# Fitting an antibody to a RelE/ParE family toxin

This site mixes two chemistries: aromatic and aliphatic side chains that favor burial, and charged and polar groups that need partners once water is displaced. A binder has to accommodate both. The target was a type II toxin-antitoxin system RelE/ParE family toxin from Planctomycetia, and the binder was an antibody Fv.

Target sequence: MKPARLHSLAQAEIVRAVAFYNDARAGLGDEFADEVEAAIARIERHPKAAPPDRNGYRKCVVGKRFPYAIFYYEYDAHVWVASVYHSSREPDAWTDRTPETGDSN

Starting design: VH: QVQLQQPGADLVRPGVSVKLSCKASGYTFTDSFMNWVKQRPGQGLEWIGMIDPALEVFRLSQKFKDKATLTVDKSSSTAYMQLSSPTSEDSAVYYCARDSGSSYALAYWGQGTLVTVSA VL: DIVLTQSPASLTVSLGQRATISCRASKSLEENLFKELEWYQQKPGQPPKLLIYRVSKLASGIPARFSGSGSRTDFTLTINPVEADDVATYYCQQSLMPPFTFGGGTKLEIK

All structures were modelled, and every verdict on binding came from calculation rather than experiment. H: and L: mark the binder's heavy and light chains, each numbered sequentially, and unprefixed residues belong to the target. Each trial was compared with the parent, the best design up to that point.

## Trial 1: L:Phe34Leu/L:Ser95Gln

L:Phe34 in CDR-L1 lay against the helical residues Leu9, Ala12, Glu13 and Arg16, while L:Ser95 in CDR-L3 only grazed Arg16. The pair gave a predicted gain and was carried forward.

The leucine packed on Ala12 and Arg16, and the glutamine hydrogen-bonded to Arg16 through both backbone and side chain. L:Phe100 also met Arg16, although the L:Glu36 salt bridge to it disappeared. Better accommodation of this arginine may explain the gain, but neither mutation was tested alone.

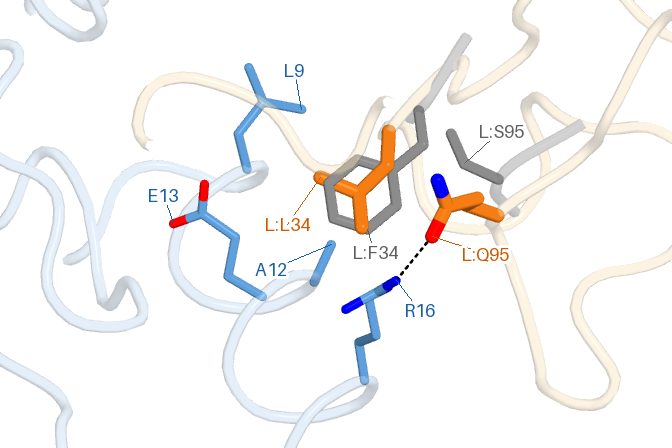
L:Phe34Leu/L:Ser95Gln beside Leu9, Ala12, Glu13 and Arg16, with old side chains gray, new ones orange and target residues blue. The close-ups each come from a single predicted structure, whose polar contacts are dashed; the text follows the consensus of the predictions, so the two can differ.

## Trial 2: H:Asp31Glu

H:Asp31 in CDR-H1 rested on Ser87 and made a backbone hydrogen bond to His86. Lengthening the acid brought a predicted gain, and this design became the parent.

The backbone now bonded to Ser88, and H:Asp99 picked up a hydrogen bond to His86. The benefit probably came from how the loops settled, since the new carboxylate formed no salt bridge.

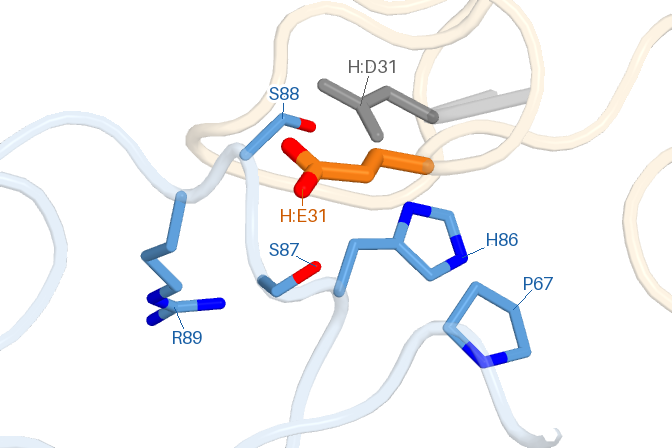
H:Asp31Glu near His86, Ser87, Ser88 and Arg89.

## Trial 3: H:Phe58Gly

H:Phe58 in CDR-H2 had only marginal contact with Phe20 and Ala24. Removing its side chain led to a predicted loss.

Glycine was just as peripheral, but neighboring H:Val57 came off Phe20, and H:Gly101 lost its backbone bond to Glu90. The ring may have supported the binder's own shape.

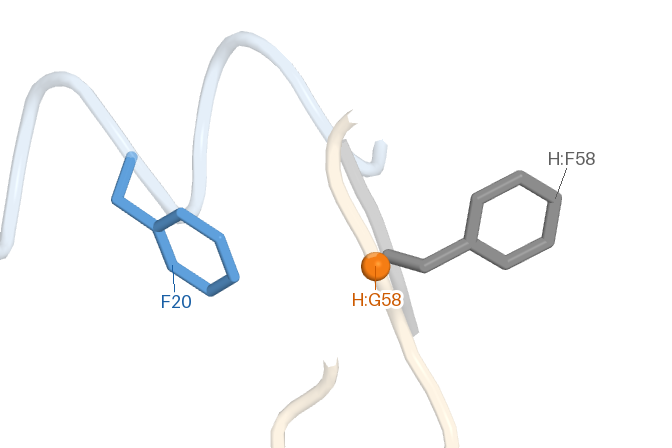
H:Phe58Gly near Phe20.

## Trial 4: H:Ser100Tyr

H:Ser100 in CDR-H3 brushed Glu90. With tyrosine there, the outcome was a predicted loss.

The ring merely skimmed Ser88, Glu90 and Pro91. H:Ser102 and H:Tyr108 gained hydrogen bonds, but H:Glu31 lost its bond to Ser88. The added bulk seemingly shifted the loops without finding a place to pack.

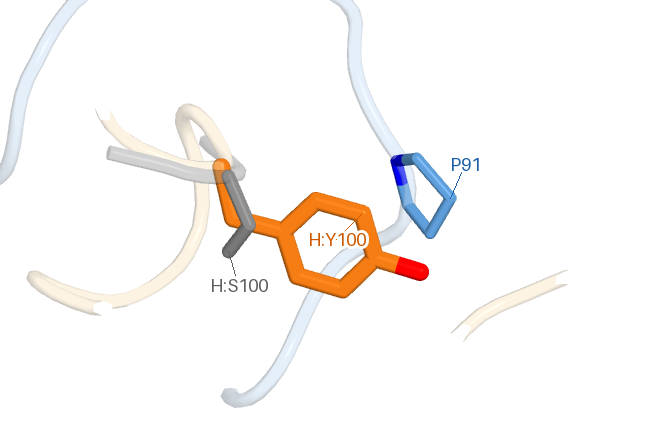
H:Ser100Tyr near Pro91.

## Trial 5: H:Asp99Glu

H:Asp99 in CDR-H3 hydrogen-bonded to His86. A predicted gain followed the change to glutamate, which was kept.

The longer acid bonded to Tyr85 instead, and H:Ser102 gained a bond to Asp92, while H:Ser103 gave up its backbone bond to Tyr85. The extra methylene probably brought the carboxylate within reach of a better partner on this strand.

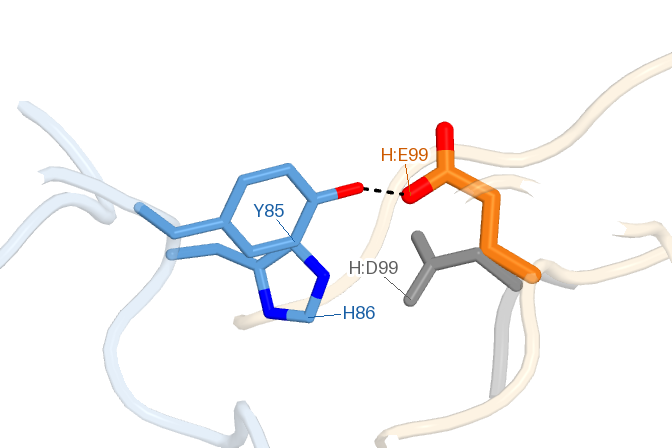
H:Asp99Glu beside Tyr85 and His86.

## Trial 6: H:Thr30Ser

H:Thr30 in CDR-H1 sat at the fringe of Pro67. Serine left predicted binding essentially unchanged, and the parent stayed.

Contact with Pro67 remained faint, suggesting that the threonine methyl contributed little.

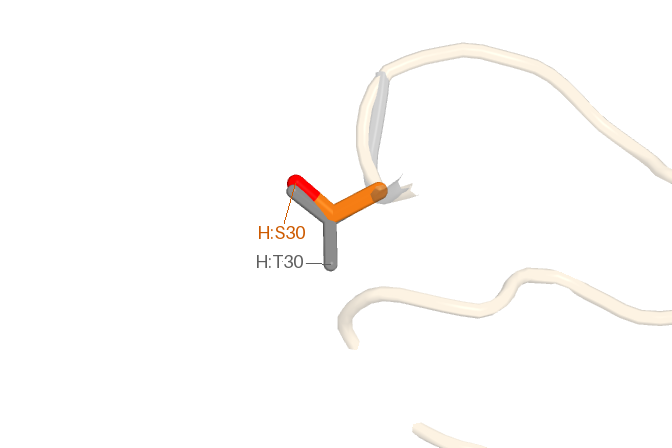
H:Thr30Ser, with no target residue close enough to be drawn.

## Trial 7: H:Ser103Thr

H:Ser103 in CDR-H3 made only glancing contact with Arg89. Adding a methyl group caused a large predicted loss.

Threonine grazed Tyr85 and Arg89, and L:Leu34 came away from Leu9. These small changes hardly explained the penalty, though β-branching may have strained the loop.

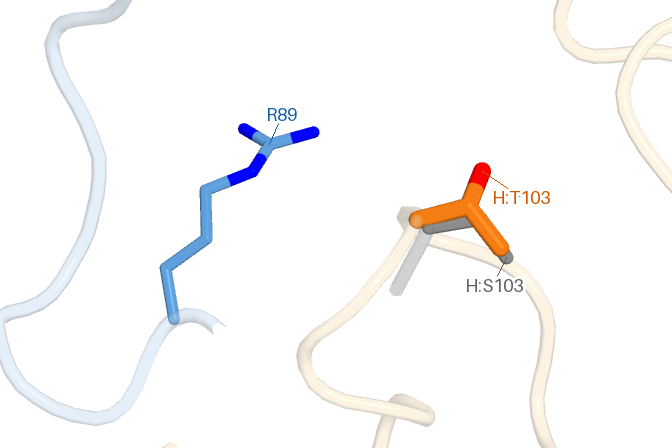
H:Ser103Thr near Arg89.

## Trial 8: H:Glu99Lys

H:Glu99 supplied a hydrogen bond to Tyr85. Reversing its charge produced a large predicted loss.

Lysine packed on Tyr85 and His86 and bonded to His86, and H:Arg98 formed a salt bridge with Glu90. However, H:Glu31 lost Ser88, H:Ala54 lost Pro67 and H:Val57 lost Phe20. The new contacts apparently could not replace the acid's bond and the fit that went with it.

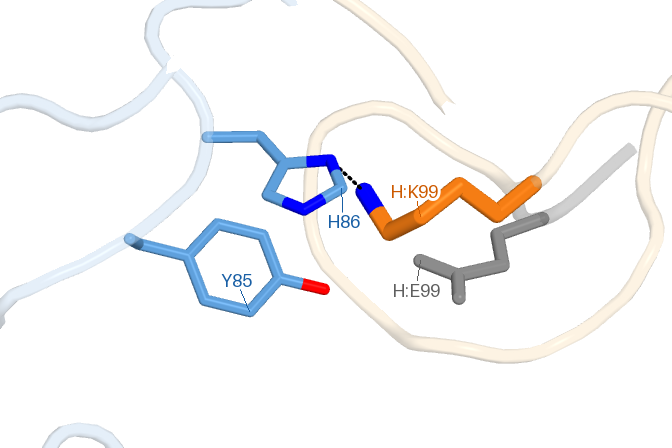
H:Glu99Lys beside Tyr85 and His86.

## Trial 9: H:Glu99Pro

The same Tyr85-bonded glutamate was replaced by proline. The result was a large predicted loss.

Proline scarcely reached Tyr85, and the H:Glu31 bond to Ser88 vanished, although H:Ser103 regained its backbone bond to Tyr85. Proline's side chain cannot hydrogen-bond and its ring restricts the backbone, and either could have mattered.

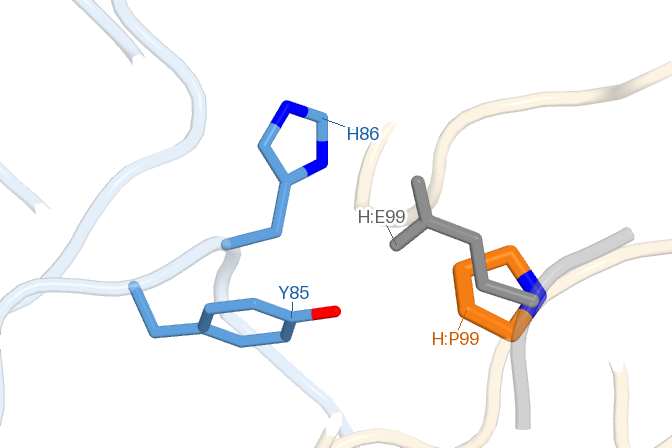
H:Glu99Pro beside Tyr85 and His86.

## Trial 10: H:Tyr104Lys

H:Tyr104 in CDR-H3 packed against both Arg16 and Tyr85. Lysine in its place meant a large predicted loss.

It still touched Arg16 and made a backbone bond to Tyr85, but the ring's packing on Tyr85 was gone. Arg16 also lost a hydrogen bond from L:Gln95 and its contact with L:Phe100. A cation was probably a poor neighbor for an arginine that had lain against an aromatic ring.

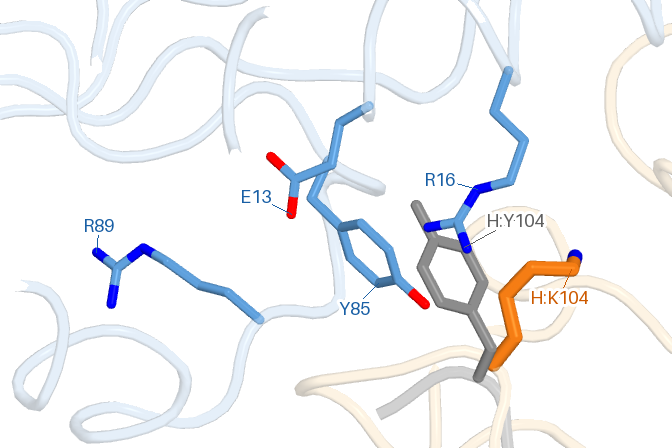
H:Tyr104Lys among Glu13, Arg16, Tyr85 and Arg89.

## Trial 11: H:Asp52Glu

H:Asp52 in CDR-H2 packed on Phe20, Tyr21 and Pro67 and hydrogen-bonded to Tyr21. The prediction for glutamate was about level with the parent, which was retained.

All these contacts persisted, so either acid seemed able to serve Tyr21.

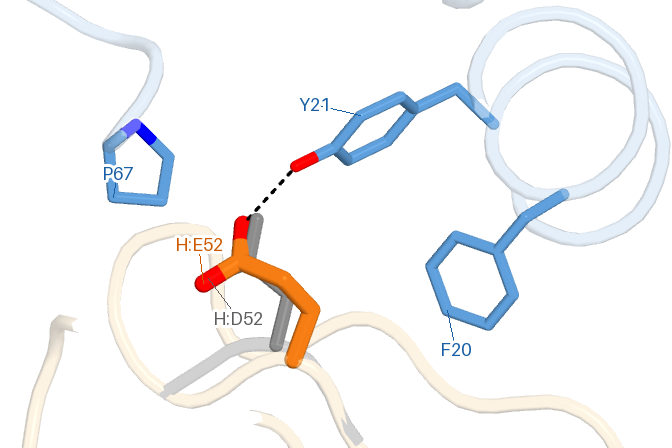
H:Asp52Glu beside Phe20, Tyr21 and Pro67.

## Trial 12: L:Leu33Gly/L:Pro98Ile

L:Leu33 in CDR-L1 covered Ala12, whereas L:Pro98 in CDR-L3 had no lasting target contact. Together the mutations gave a large predicted loss.

Glycine only skirted Leu9, and isoleucine hardly reached Phe20. L:Asn32 took over Ala12, but L:Leu34 left Glu13 and H:Val57 left Phe20. Lost nonpolar cover or altered loop shape could have been responsible, and the two mutations were not separated.

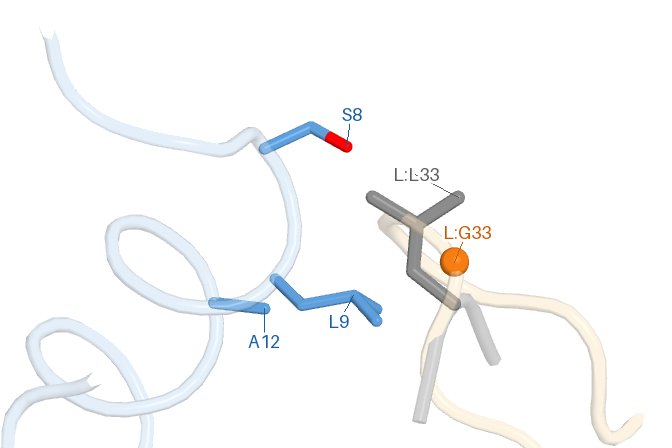
L:Leu33Gly near Ser8, Leu9 and Ala12.

## Trial 13: H:Leu55Phe/L:Arg54Phe

H:Leu55 in CDR-H2 nestled against Tyr21, Arg65 and Phe66, and L:Arg54 in CDR-L2 lay near the like-charged Arg97. Installing two phenylalanines resulted in a large predicted loss.

The complex could not be modelled reliably, so no new contacts could be assigned. Crowding at H:55 was possible, but the cause remained uncertain.

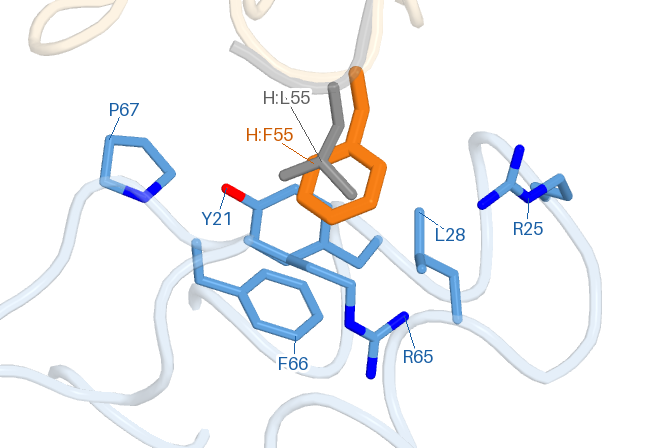
H:Leu55Phe near Tyr21, Leu28, Arg65 and Phe66.

## Trial 14: L:Asn32Asp/L:Gln95Ser

L:Asn32 in CDR-L1 had no persistent contact, while L:Gln95 held Arg16 through backbone and side chain. A large predicted loss accompanied this pair.

Aspartate brushed Ala12, and serine kept only the backbone bond. L:Phe100 left Arg16 and H:Val57 left Phe20. Serine's shorter reach was a plausible cause, though the added charge could also have contributed.

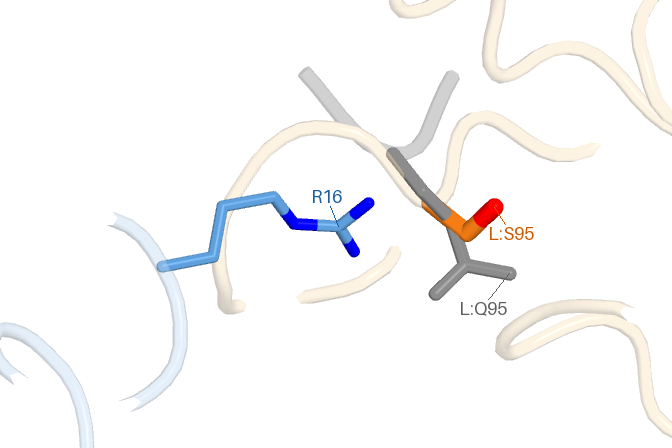
L:Gln95Ser beside Arg16.

## Trial 15: H:Phe58Thr

H:Phe58, still at the margin of Phe20 and Ala24, was changed to threonine. This incurred a large predicted loss.

Threonine stayed marginal, while H:Asp52 stopped packing on Tyr21 and L:Leu34 on Leu9. As with glycine, an indirect role for the ring seemed likely, but the contacts did not explain why threonine fared worse.

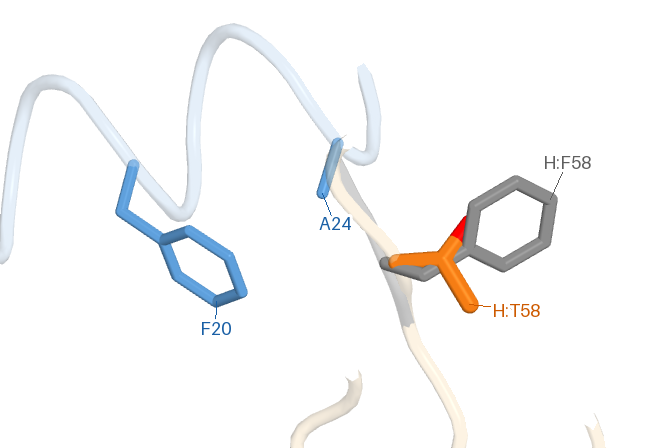
H:Phe58Thr near Phe20 and Ala24.

## Trial 16: H:Glu31Asp/H:Glu99Ser

In the parent, the H:Glu31 backbone bonded to His86 and Ser88, and H:Glu99 bonded to Tyr85. Shortening both gave a large predicted loss.

Aspartate retained only His86, and serine made no stable contact. H:Gly101, H:Ser102 and H:Tyr104 lost their respective holds on Glu90, Asp92 and Tyr85. Both mutations removed glutamates favored in earlier trials, so both may have contributed.

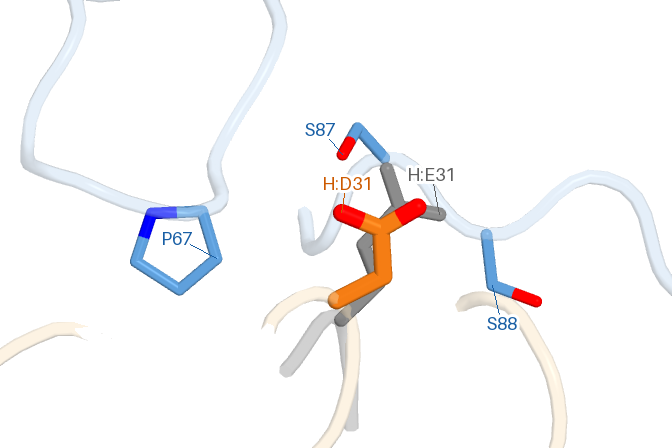
H:Glu31Asp near Pro67, Ser87 and Ser88.

## Trial 17: H:Leu55Trp/L:Leu34Phe

H:Leu55 contacted Tyr21, Arg65 and Phe66, and L:Leu34 contacted Leu9, Ala12 and Glu13. Enlarging both ended in a large predicted loss.

Tryptophan traded Tyr21 for Leu28 and bonded to the Arg65 backbone, while phenylalanine added Arg16. The rings may have fitted less well despite these additions, but neither could be blamed alone.

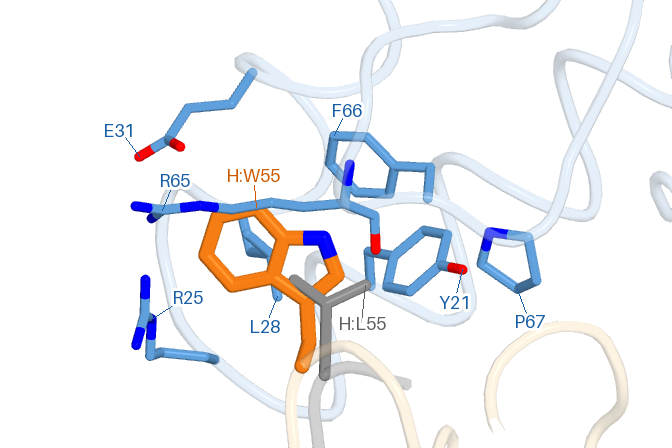
H:Leu55Trp near Tyr21, Leu28, Arg65 and Phe66.

## Trial 18: H:Ala54Met

H:Ala54 in CDR-H2 packed on Pro67. Methionine made no appreciable difference to predicted binding and was not adopted.

It extended to Arg65 and Phe66, while L:Leu34 lost Leu9. The cost of ordering a flexible side chain may have offset the extra packing.

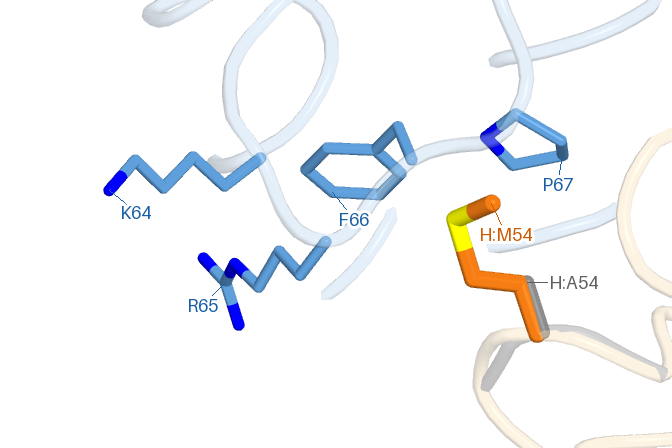
H:Ala54Met beside Lys64, Arg65, Phe66 and Pro67.

## What the target wants

The best design came from trial 5 and carried H:Asp31Glu/H:Asp99Glu/L:Phe34Leu/L:Ser95Gln. It showed a large predicted gain over the start, with a confidently modelled interface.

Final design: VH: QVQLQQPGADLVRPGVSVKLSCKASGYTFTESFMNWVKQRPGQGLEWIGMIDPALEVFRLSQKFKDKATLTVDKSSSTAYMQLSSPTSEDSAVYYCARESGSSYALAYWGQGTLVTVSA VL: DIVLTQSPASLTVSLGQRATISCRASKSLEENLLKELEWYQQKPGQPPKLLIYRVSKLASGIPARFSGSGSRTDFTLTINPVEADDVATYYCQQQLMPPFTFGGGTKLEIK

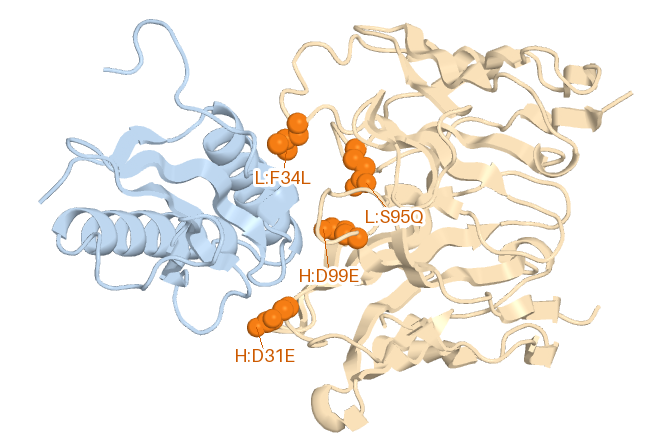
The final complex, with the target pale blue, the binder pale orange and the mutated side chains as orange spheres.

Around Phe20, Tyr21 and Phe66, the predictions favored keeping the nonpolar surface of H:Phe33, H:Met50, H:Leu55 and H:Val57, with an acid at H:52 for Tyr21 and H:Arg59 paired with Asp23. Of these, only H:52 was varied alone. Along the stretch from Tyr85 to Asp92, they favored glutamate at H:31 and H:99 and serine at H:100 and H:103. Arg16 was best served by aromatic H:Tyr104 and by polar L:Gln95 combined with L:Leu34 on the same target helix.

The predictions disfavored lysine at H:99 or H:104, proline at H:99, tyrosine at H:100, threonine at H:103, and removing the H:Phe58 ring. Aromatics at H:55 and glycine at L:33 also fared badly, though only in paired mutations. Extra contacts alone did not reliably bring a predicted gain, and residues that hardly touched the target could still matter greatly.